Our target is a bacterial DUF4864 domain-containing protein: MNITNSDAIAIRYVIERQLEAFQRDDTLGAFAFASPGIQTQFRTAENFMEMVRVSYPAVYRPRSVLFQNIINIHGKITQPVLLLGPDGVPVKALYVMERQPDITWKINGCVLLPVEAEFN

Our starting binder is a nanobody: EVQLLESGGGLVQPGGSLRLSCAASGRTISNYEMGWFRQAPGKGREFVATIRSGGFPTYYGDSVKGRFTISRDNSKNTAYLQMNSLRAEDTAVYYCAATRKTLIFPPEEEWFDYWGQGTQVTVSS

Structure prediction before any mutation:
Amino acid sequence: MNITNSDAIAIRYVIERQLEAFQRDDTLGAFAFASPGIQTQFRTAENFMEMVRVSYPAVYRPRSVLFQNIINIHGKITQPVLLLGPDGVPVKALYVMERQPDITWKINGCVLLPVEAEFN
Amino acid sequence: EVQLLESGGGLVQPGGSLRLSCAASGRTISNYEMGWFRQAPGKGREFVATIRSGGFPTYYGDSVKGRFTISRDNSKNTAYLQMNSLRAEDTAVYYCAATRKTLIFPPEEEWFDYWGQGTQVTVSS
Repeated sequence: MNITNSDAIAIRYVIERQLEAFQRDDTLGAFAFASPGIQTQFRTAENFMEMVRVSYPAVYRPRSVLFQNIINIHGKITQPVLLLGPDGVPVKALYVMERQPDITWKINGCVLLPVEAEFN
Repeated sequence: EVQLLESGGGLVQPGGSLRLSCAASGRTISNYEMGWFRQAPGKGREFVATIRSGGFPTYYGDSVKGRFTISRDNSKNTAYLQMNSLRAEDTAVYYCAATRKTLIFPPEEEWFDYWGQGTQVTVSS
């Protein structure tokens, strides 16, 4: 894993801007931070926003957001973020990040882990 | 830990249909995301379909979209893959997979923690 401090700042910026776009219901803005692969899969920004709104309330309307140290999972640069959902249930989001040819960063995946499953 | 057992594989003619079952034991699947993957000889595992614990959304690999349907019946602790309009290129070992992760996107095999032994599907030309 070969990322710099400036990469970490850029990755955090991208995720923070997407979370803010969800809070404003800025459909095009939120979709713009998704990678080309994710954009192709959802086809439209509206499909993407609807999926997040309906299925992932902790991403759509987090009560709190806590960034953790960037890690490498299976060769992928991954930004863990603890999110507190609107129902008060915490989740750990693993944002899989993709560097673009122009050296900017896009969100290329997200894996949510239930916190209660981790402590038995 | 959940244990998974696939069934319903077999030999089928092109254009035919099969329904695969993935029976779970040890734990209820109500809190698990379920998926199907397949592996043709000499190739890596290919994503086929996933379904969330709540029954939707579902996601499909491009090669099977419109022909295959994933479903689940939590009361029977079972996931299903309905395969229609089968083609020779669908010939593979089909694996059921499960994980407690509440979102896996894109659905890649390394995110699934539990795997069945597989069931063979052969589409004869």

The site combines a helical face, including target Gln41 and Met51, with strands carrying Ile73 and the stretch from Asn108 to Leu113. The binder's CDR3 pairs backbone to backbone with that stretch, while CDR2 lies near target Tyr56. Numbering runs sequentially along each chain, without an antibody scheme.

Every structure and every change in binding here is computed, and none has been checked by measurement. Each variant is compared with the incumbent, the best design so far, and its swaps, always in the binder, carry forward only if it takes over.

We begin with F56Y, T102S and P106I. Binder Phe56 has no steady contact, Thr102 hydrogen-bonds to the backbone of target Leu112, and Pro106 grazes target Asn108 and Gly109. This variant is predicted to be a much stronger binder and becomes the incumbent. Binder Tyr56 packs on target Met51 and Val54, Ser102 keeps the backbone pairing, and Ile106 covers target Gly109, Cys110 and Val111. Added hydrophobic packing may explain the gain, though no single swap can claim it.

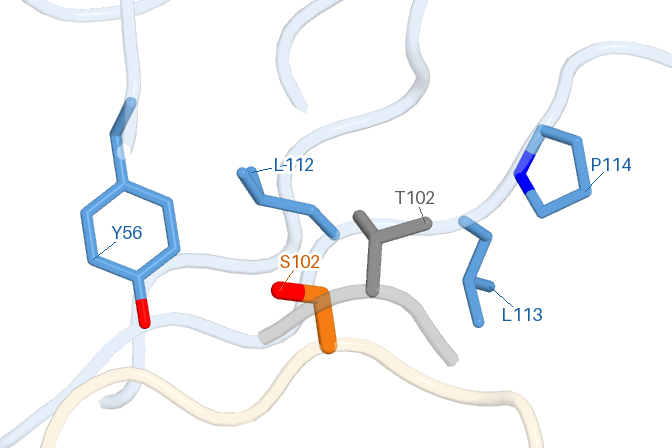
T102S is shown near target Leu112 and Leu113, with the old side chain gray, the new one orange and target residues blue. The close-ups each come from a single predicted structure, whose polar contacts are dashed; the discussion ignores those that don't recur across predictions.

Next come I104L, E108D and E110D. Binder Ile104 sits among target Met51, Tyr56, Cys110 and Leu112, bonding to the Cys110 backbone. Binder Glu108 forms a salt bridge with target Lys76, and Glu110 rests on target His74. For this variant, predicted binding deteriorates sharply. No reliable pose emerges. All three swaps preserve chemistry, so shape or reach may be at issue.

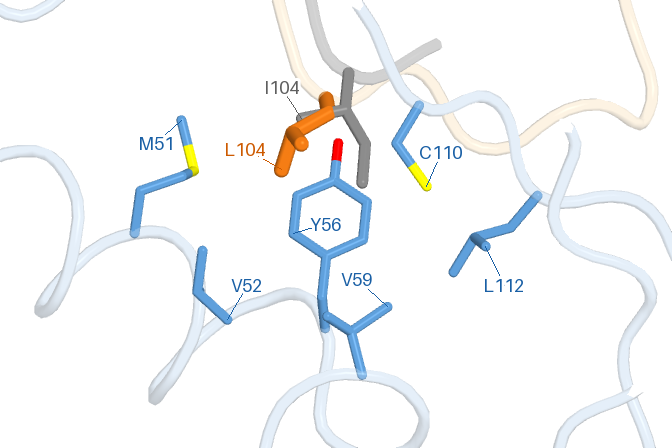
I104L is shown with target Met51, Tyr56, Cys110 and Leu112.

Now take T58N, S102D and I104P. Binder Thr58 brushes target Gln41, while Ser102 and Ile104 pair with the target strand. Once these swaps are introduced, the modelled interaction weakens greatly, and the binder cannot be placed with confidence. Proline lacks the amide hydrogen that strand pairing uses, and aspartate brings charge beside a leucine, so either could contribute.

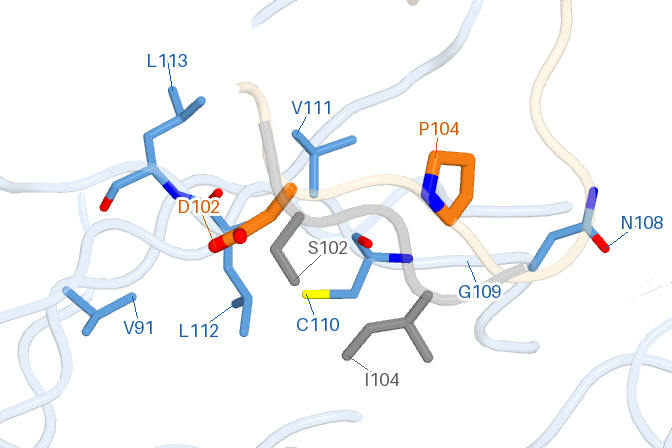
I104P and S102D are laid onto the earlier design's pose, beside target Cys110, Val111 and Leu112.

R52A shortens a CDR2 arginine that packs on target Ser55 and Tyr56 and hydrogen-bonds to the Ser55 backbone. As a variant of the incumbent, R52A is a far stronger predicted binder, and it takes over. The alanine only skims target Tyr56, but binder Tyr56 gains a backbone hydrogen bond to target Ser55. Perhaps removing a bulky, charged side chain lets the loop settle, at a benefit greater than the contacts given up.

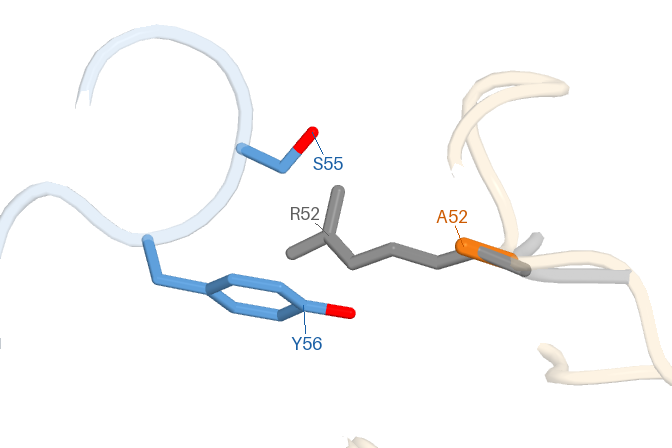
R52A is shown beside target Ser55 and Tyr56.

With I106N, we replace an isoleucine lying on target Val96, Gly109, Cys110 and Val111. For this variant, binding probably deteriorates. The asparagine hydrogen-bonds to target Asn108, and binder Phe105 shifts toward target Phe42, Phe48 and Met51. The new polar bonds apparently do not repay the lost hydrophobic packing.

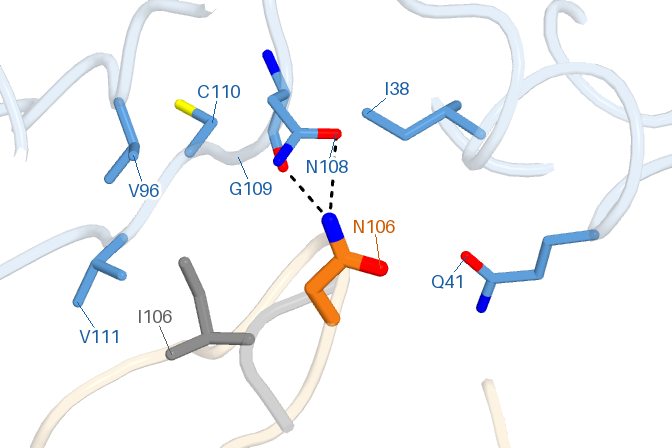
I106N is shown with target Val96, Asn108 and Val111.

Consider P57H, I104L and W111H together. Binder Pro57 touches target Met51 and Tyr56, Ile104 occupies the neighbouring pocket, and Trp111 covers target Ile73, His74, Leu94 and Val111. Once these go in, the computed interaction weakens drastically. There is no dependable pose to inspect, and with several nonpolar contacts altered at once, we cannot apportion the loss.

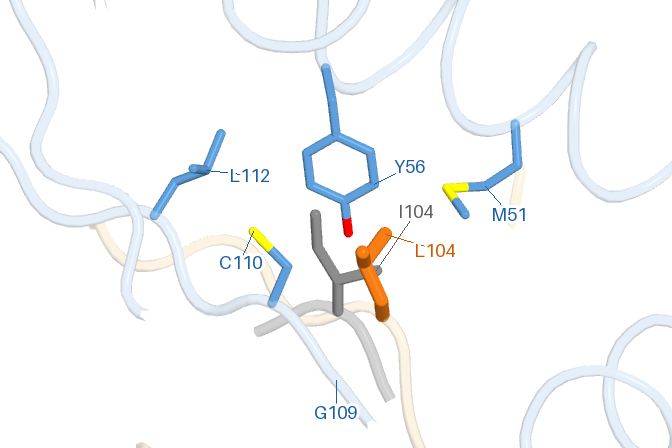
I104L is shown among target Met51, Tyr56, Gly109, Cys110 and Leu112.

Y59T removes a CDR2 ring that packs against target Gln41 and Phe42. This variant is predicted to be about as effective a binder as the incumbent, which stays. Threonine keeps the Gln41 contact and loses Phe42, suggesting that the ring adds little.

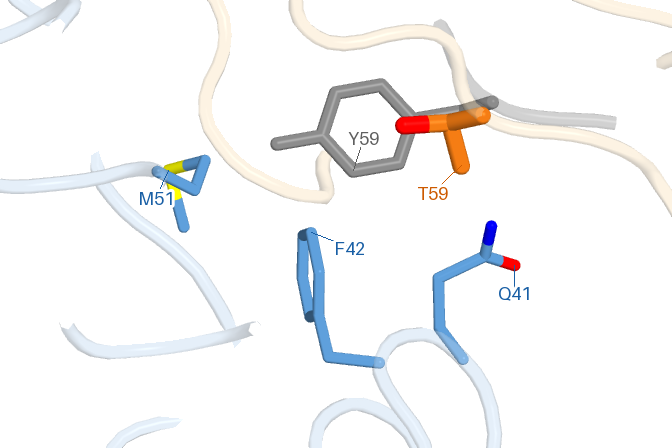
Y59T is shown near target Gln41 and Phe42.

Y56E swaps out the binder tyrosine that rests on target Met51 and makes a backbone hydrogen bond to Ser55. For this variant, expected binding deteriorates badly. Glutamate barely reaches target Ser55, and the Met51 packing is gone. A charged side chain is probably a poor substitute for a ring on this nonpolar patch.

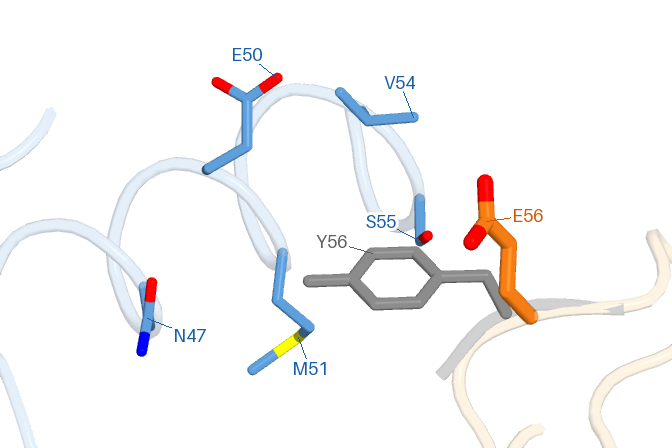
Y56E is shown with target Glu50, Met51, Val54 and Ser55.

I106F puts a ring where isoleucine meets target Val96 and Gly109 through Val111. Once it is introduced, the predicted interaction weakens. The phenylalanine finds no lasting contact, although binder Phe105 picks up target Gly109. Being hydrophobic seems insufficient here, and the side chain must also fit.

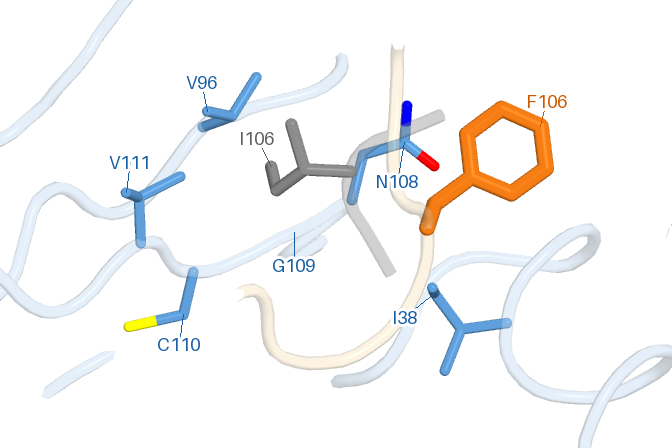
I106F is shown beside target Val96, Gly109, Cys110 and Val111.

Now T58N comes alone, at the threonine that lightly touches target Gln41. As a variant of the incumbent, it is a weaker binder in the prediction. Asparagine makes no steady contact, but so small a change at the interface hardly explains the result.

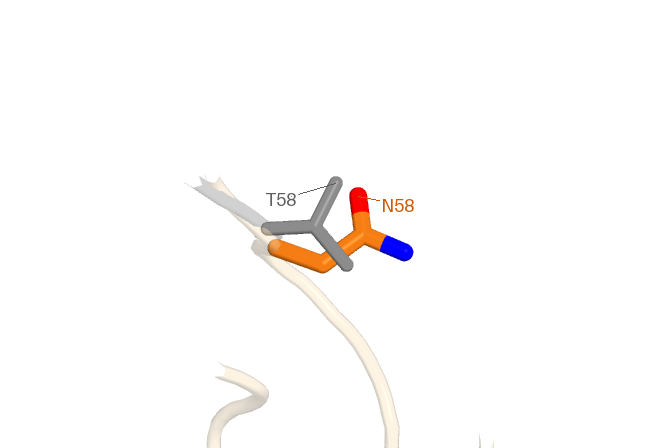
T58N is shown with no target residue near enough to draw.

The next variant combines I104F, I106K and W111D. The old residues occupy the pocket by target Met51, the strand surface around Gly109, and the patch at Ile73. Predicted binding deteriorates steeply, and no convincing pose is found. Crowding the pocket and placing charges on nonpolar surfaces are both plausible causes.

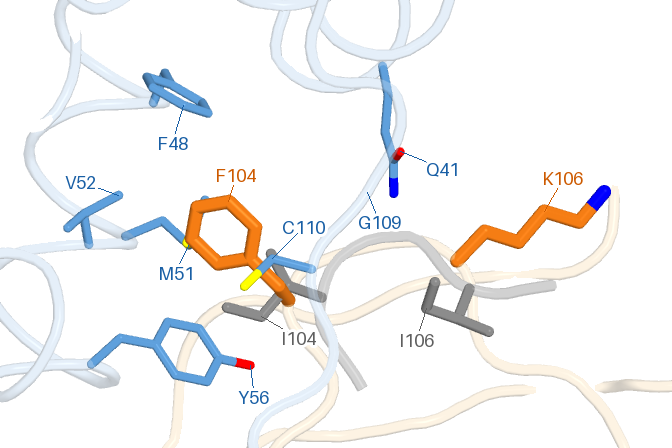
I104F and I106K are shown with target Met51, Tyr56, Gly109 and Cys110.

L103P and W111D replace two residues that both touch target Val111, with the tryptophan also spanning Ile73, His74 and Leu94. Once they are introduced, the modelled interaction weakens severely. The pose shifts, both new residues make only glancing contact, and binder Phe105 leaves target Gly37 and Gln41. Lost packing and a backbone constrained by proline may both matter.

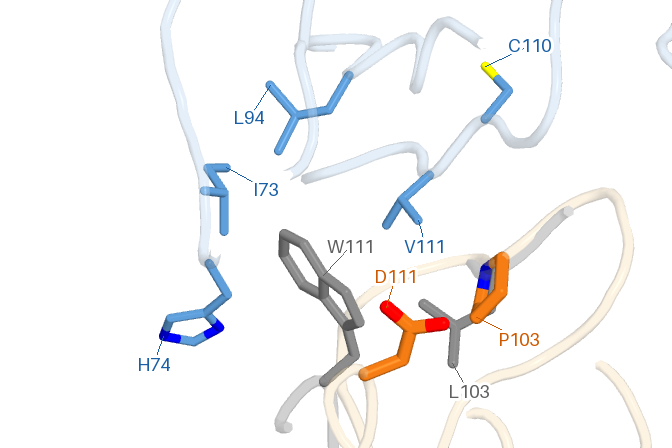
W111D and L103P are shown near target Ile73, His74, Leu94 and Val111.

I104N changes just the isoleucine nestled among target Met51, Tyr56, Cys110 and Leu112. This variant is predicted to be a far weaker binder, with no trustworthy pose. Asparagine is similar in size, so the likely cost is burying a polar amide in a hydrophobic pocket.

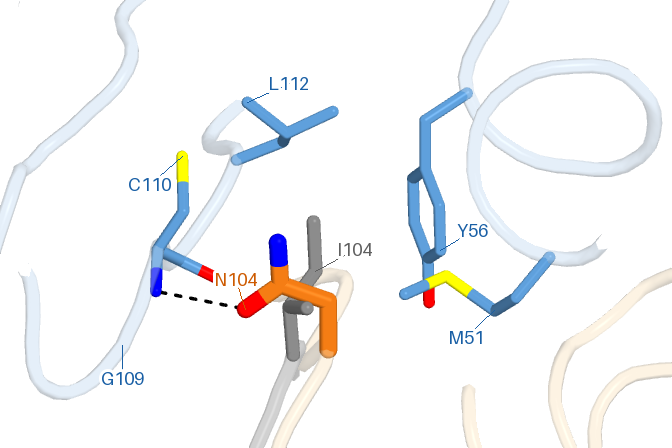
I104N is shown amid target Met51, Tyr56, Cys110 and Leu112.

Y59M and F105L exchange two rings for aliphatic chains. Binder Tyr59 contacts target Gln41 and Phe42, and Phe105 contacts target Gly37, Ile38, Gln41 and Asn108. For this variant, binding probably improves, making it the incumbent. Met59 keeps the tyrosine's partners. Leu105 moves onto target Gly109 and Val111, while binder Ile106 leaves that strand for target Gly37. The rearranged loop may fit better, but we cannot separate the two swaps.

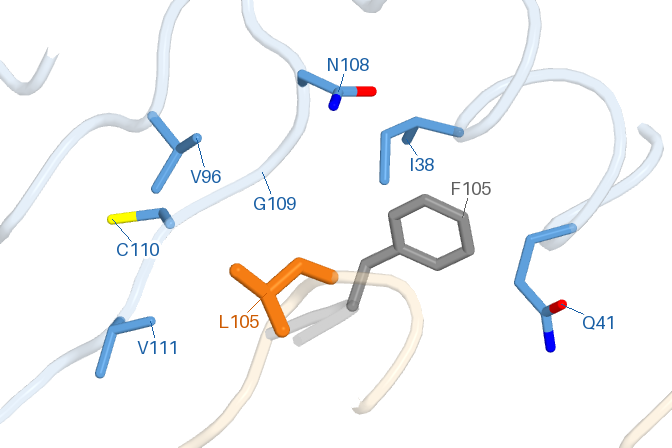
F105L is shown with target Ile38, Gln41, Gly109 and Val111.

W111D by itself replaces the tryptophan lying across target Ile73, His74 and Val111. Once it is introduced, the computed interaction weakens dramatically. Aspartate scarcely touches target Val111, and a new backbone hydrogen bond from binder Leu103 to target Tyr56 does not compensate. This patch seems to need a broad nonpolar cover.

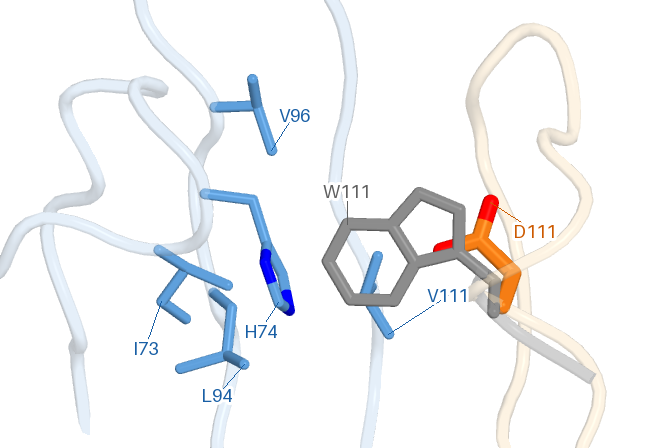
W111D is shown beside target Ile73, His74 and Val111.

Take M59Y, I104L and E110D. Binder Met59 lies on target Gln41 and Phe42, Ile104 fills its pocket, and Glu110 meets target His74. This variant is expected to be a much weaker binder than the incumbent. Most contacts survive, but Leu104 misses target Leu112 and binder Ile106 loses target Gly37. Every variant carrying I104L has fared poorly, which points to side-chain shape, though that swap never appears alone.

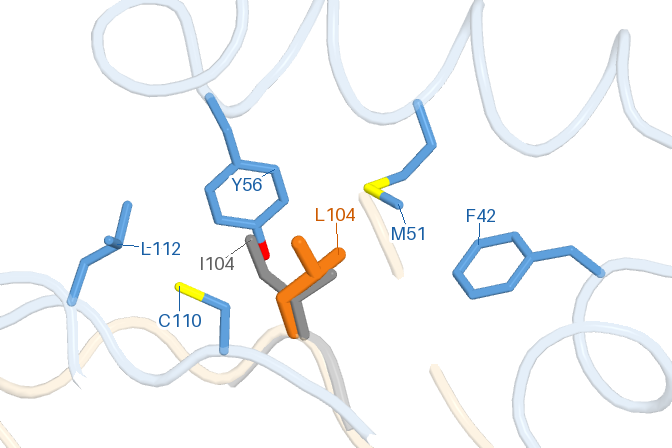
I104L is shown with target Phe42, Met51, Tyr56, Cys110 and Leu112.

I104Y enlarges the residue held by target Met51, Tyr56, Cys110 and Leu112. For this variant, predicted binding deteriorates heavily. Tyrosine keeps the backbone bond to target Cys110 and reaches Gly109 but loses Leu112, and binder Trp111 slips off target His74. The ring may be too large to sit there without disturbing the loop.

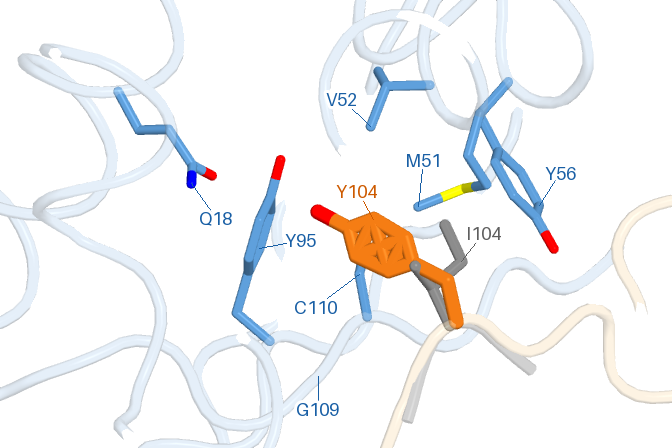
I104Y is shown among target Met51, Val52, Tyr56 and Cys110.

Then we have Y56S, L105F and E110L. Binder Tyr56 engages target Met51, Val54 and Ser55, Leu105 touches target Gly109 and Val111, and Glu110 rests on target His74. Once these swaps are introduced, the modelled interaction weakens greatly. Ser56 only grazes target Ser55, Phe105 turns to target Ile38, and Leu110 keeps target His74 while Trp111 loses it. Losing the ring at binder position 56 probably contributes, as Y56E suggests.

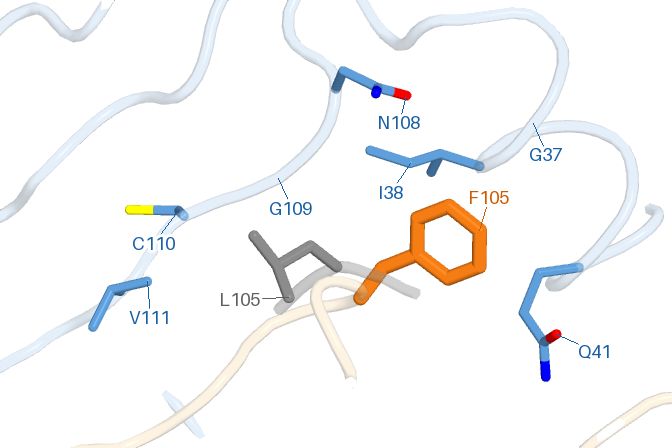
L105F is shown with target Ile38, Gln41, Gly109 and Val111.

The best design overall carries R52A, F56Y, Y59M, T102S, F105L and P106I. It has a confidently modelled interface and is predicted to bind far more strongly than the start: EVQLLESGGGLVQPGGSLRLSCAASGRTISNYEMGWFRQAPGKGREFVATIASGGYPTMYGDSVKGRFTISRDNSKNTAYLQMNSLRAEDTAVYYCAATRKSLILIPEEEWFDYWGQGTQVTVSS

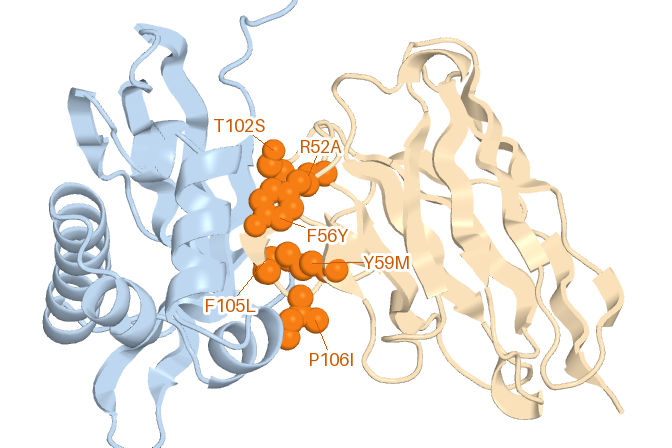
The final complex is shown with the target pale blue, the binder pale orange, and side chains that differ from the start as orange spheres.

So what does this target want? The predictions favor a CDR3 that pairs with the backbone of target Leu112 and Cys110 through binder positions 102 and 104, with well-fitted hydrophobic side chains around that pairing. Position 104 prefers isoleucine in the pocket by target Met51 and Tyr56. Position 111 favors tryptophan over target Ile73 and Val111, and the best design has leucine at 105 and isoleucine at 106. Binder Glu108 keeps its salt bridge to target Lys76, though its value is never tested alone.

In CDR2, the predictions favor tyrosine at 56 against target Met51, a small residue at 52 and threonine at 58, while 59 is more forgiving. They argue against acidic residues at binder positions 56 and 111, and against either polar amides or aromatic rings at 104 and 106.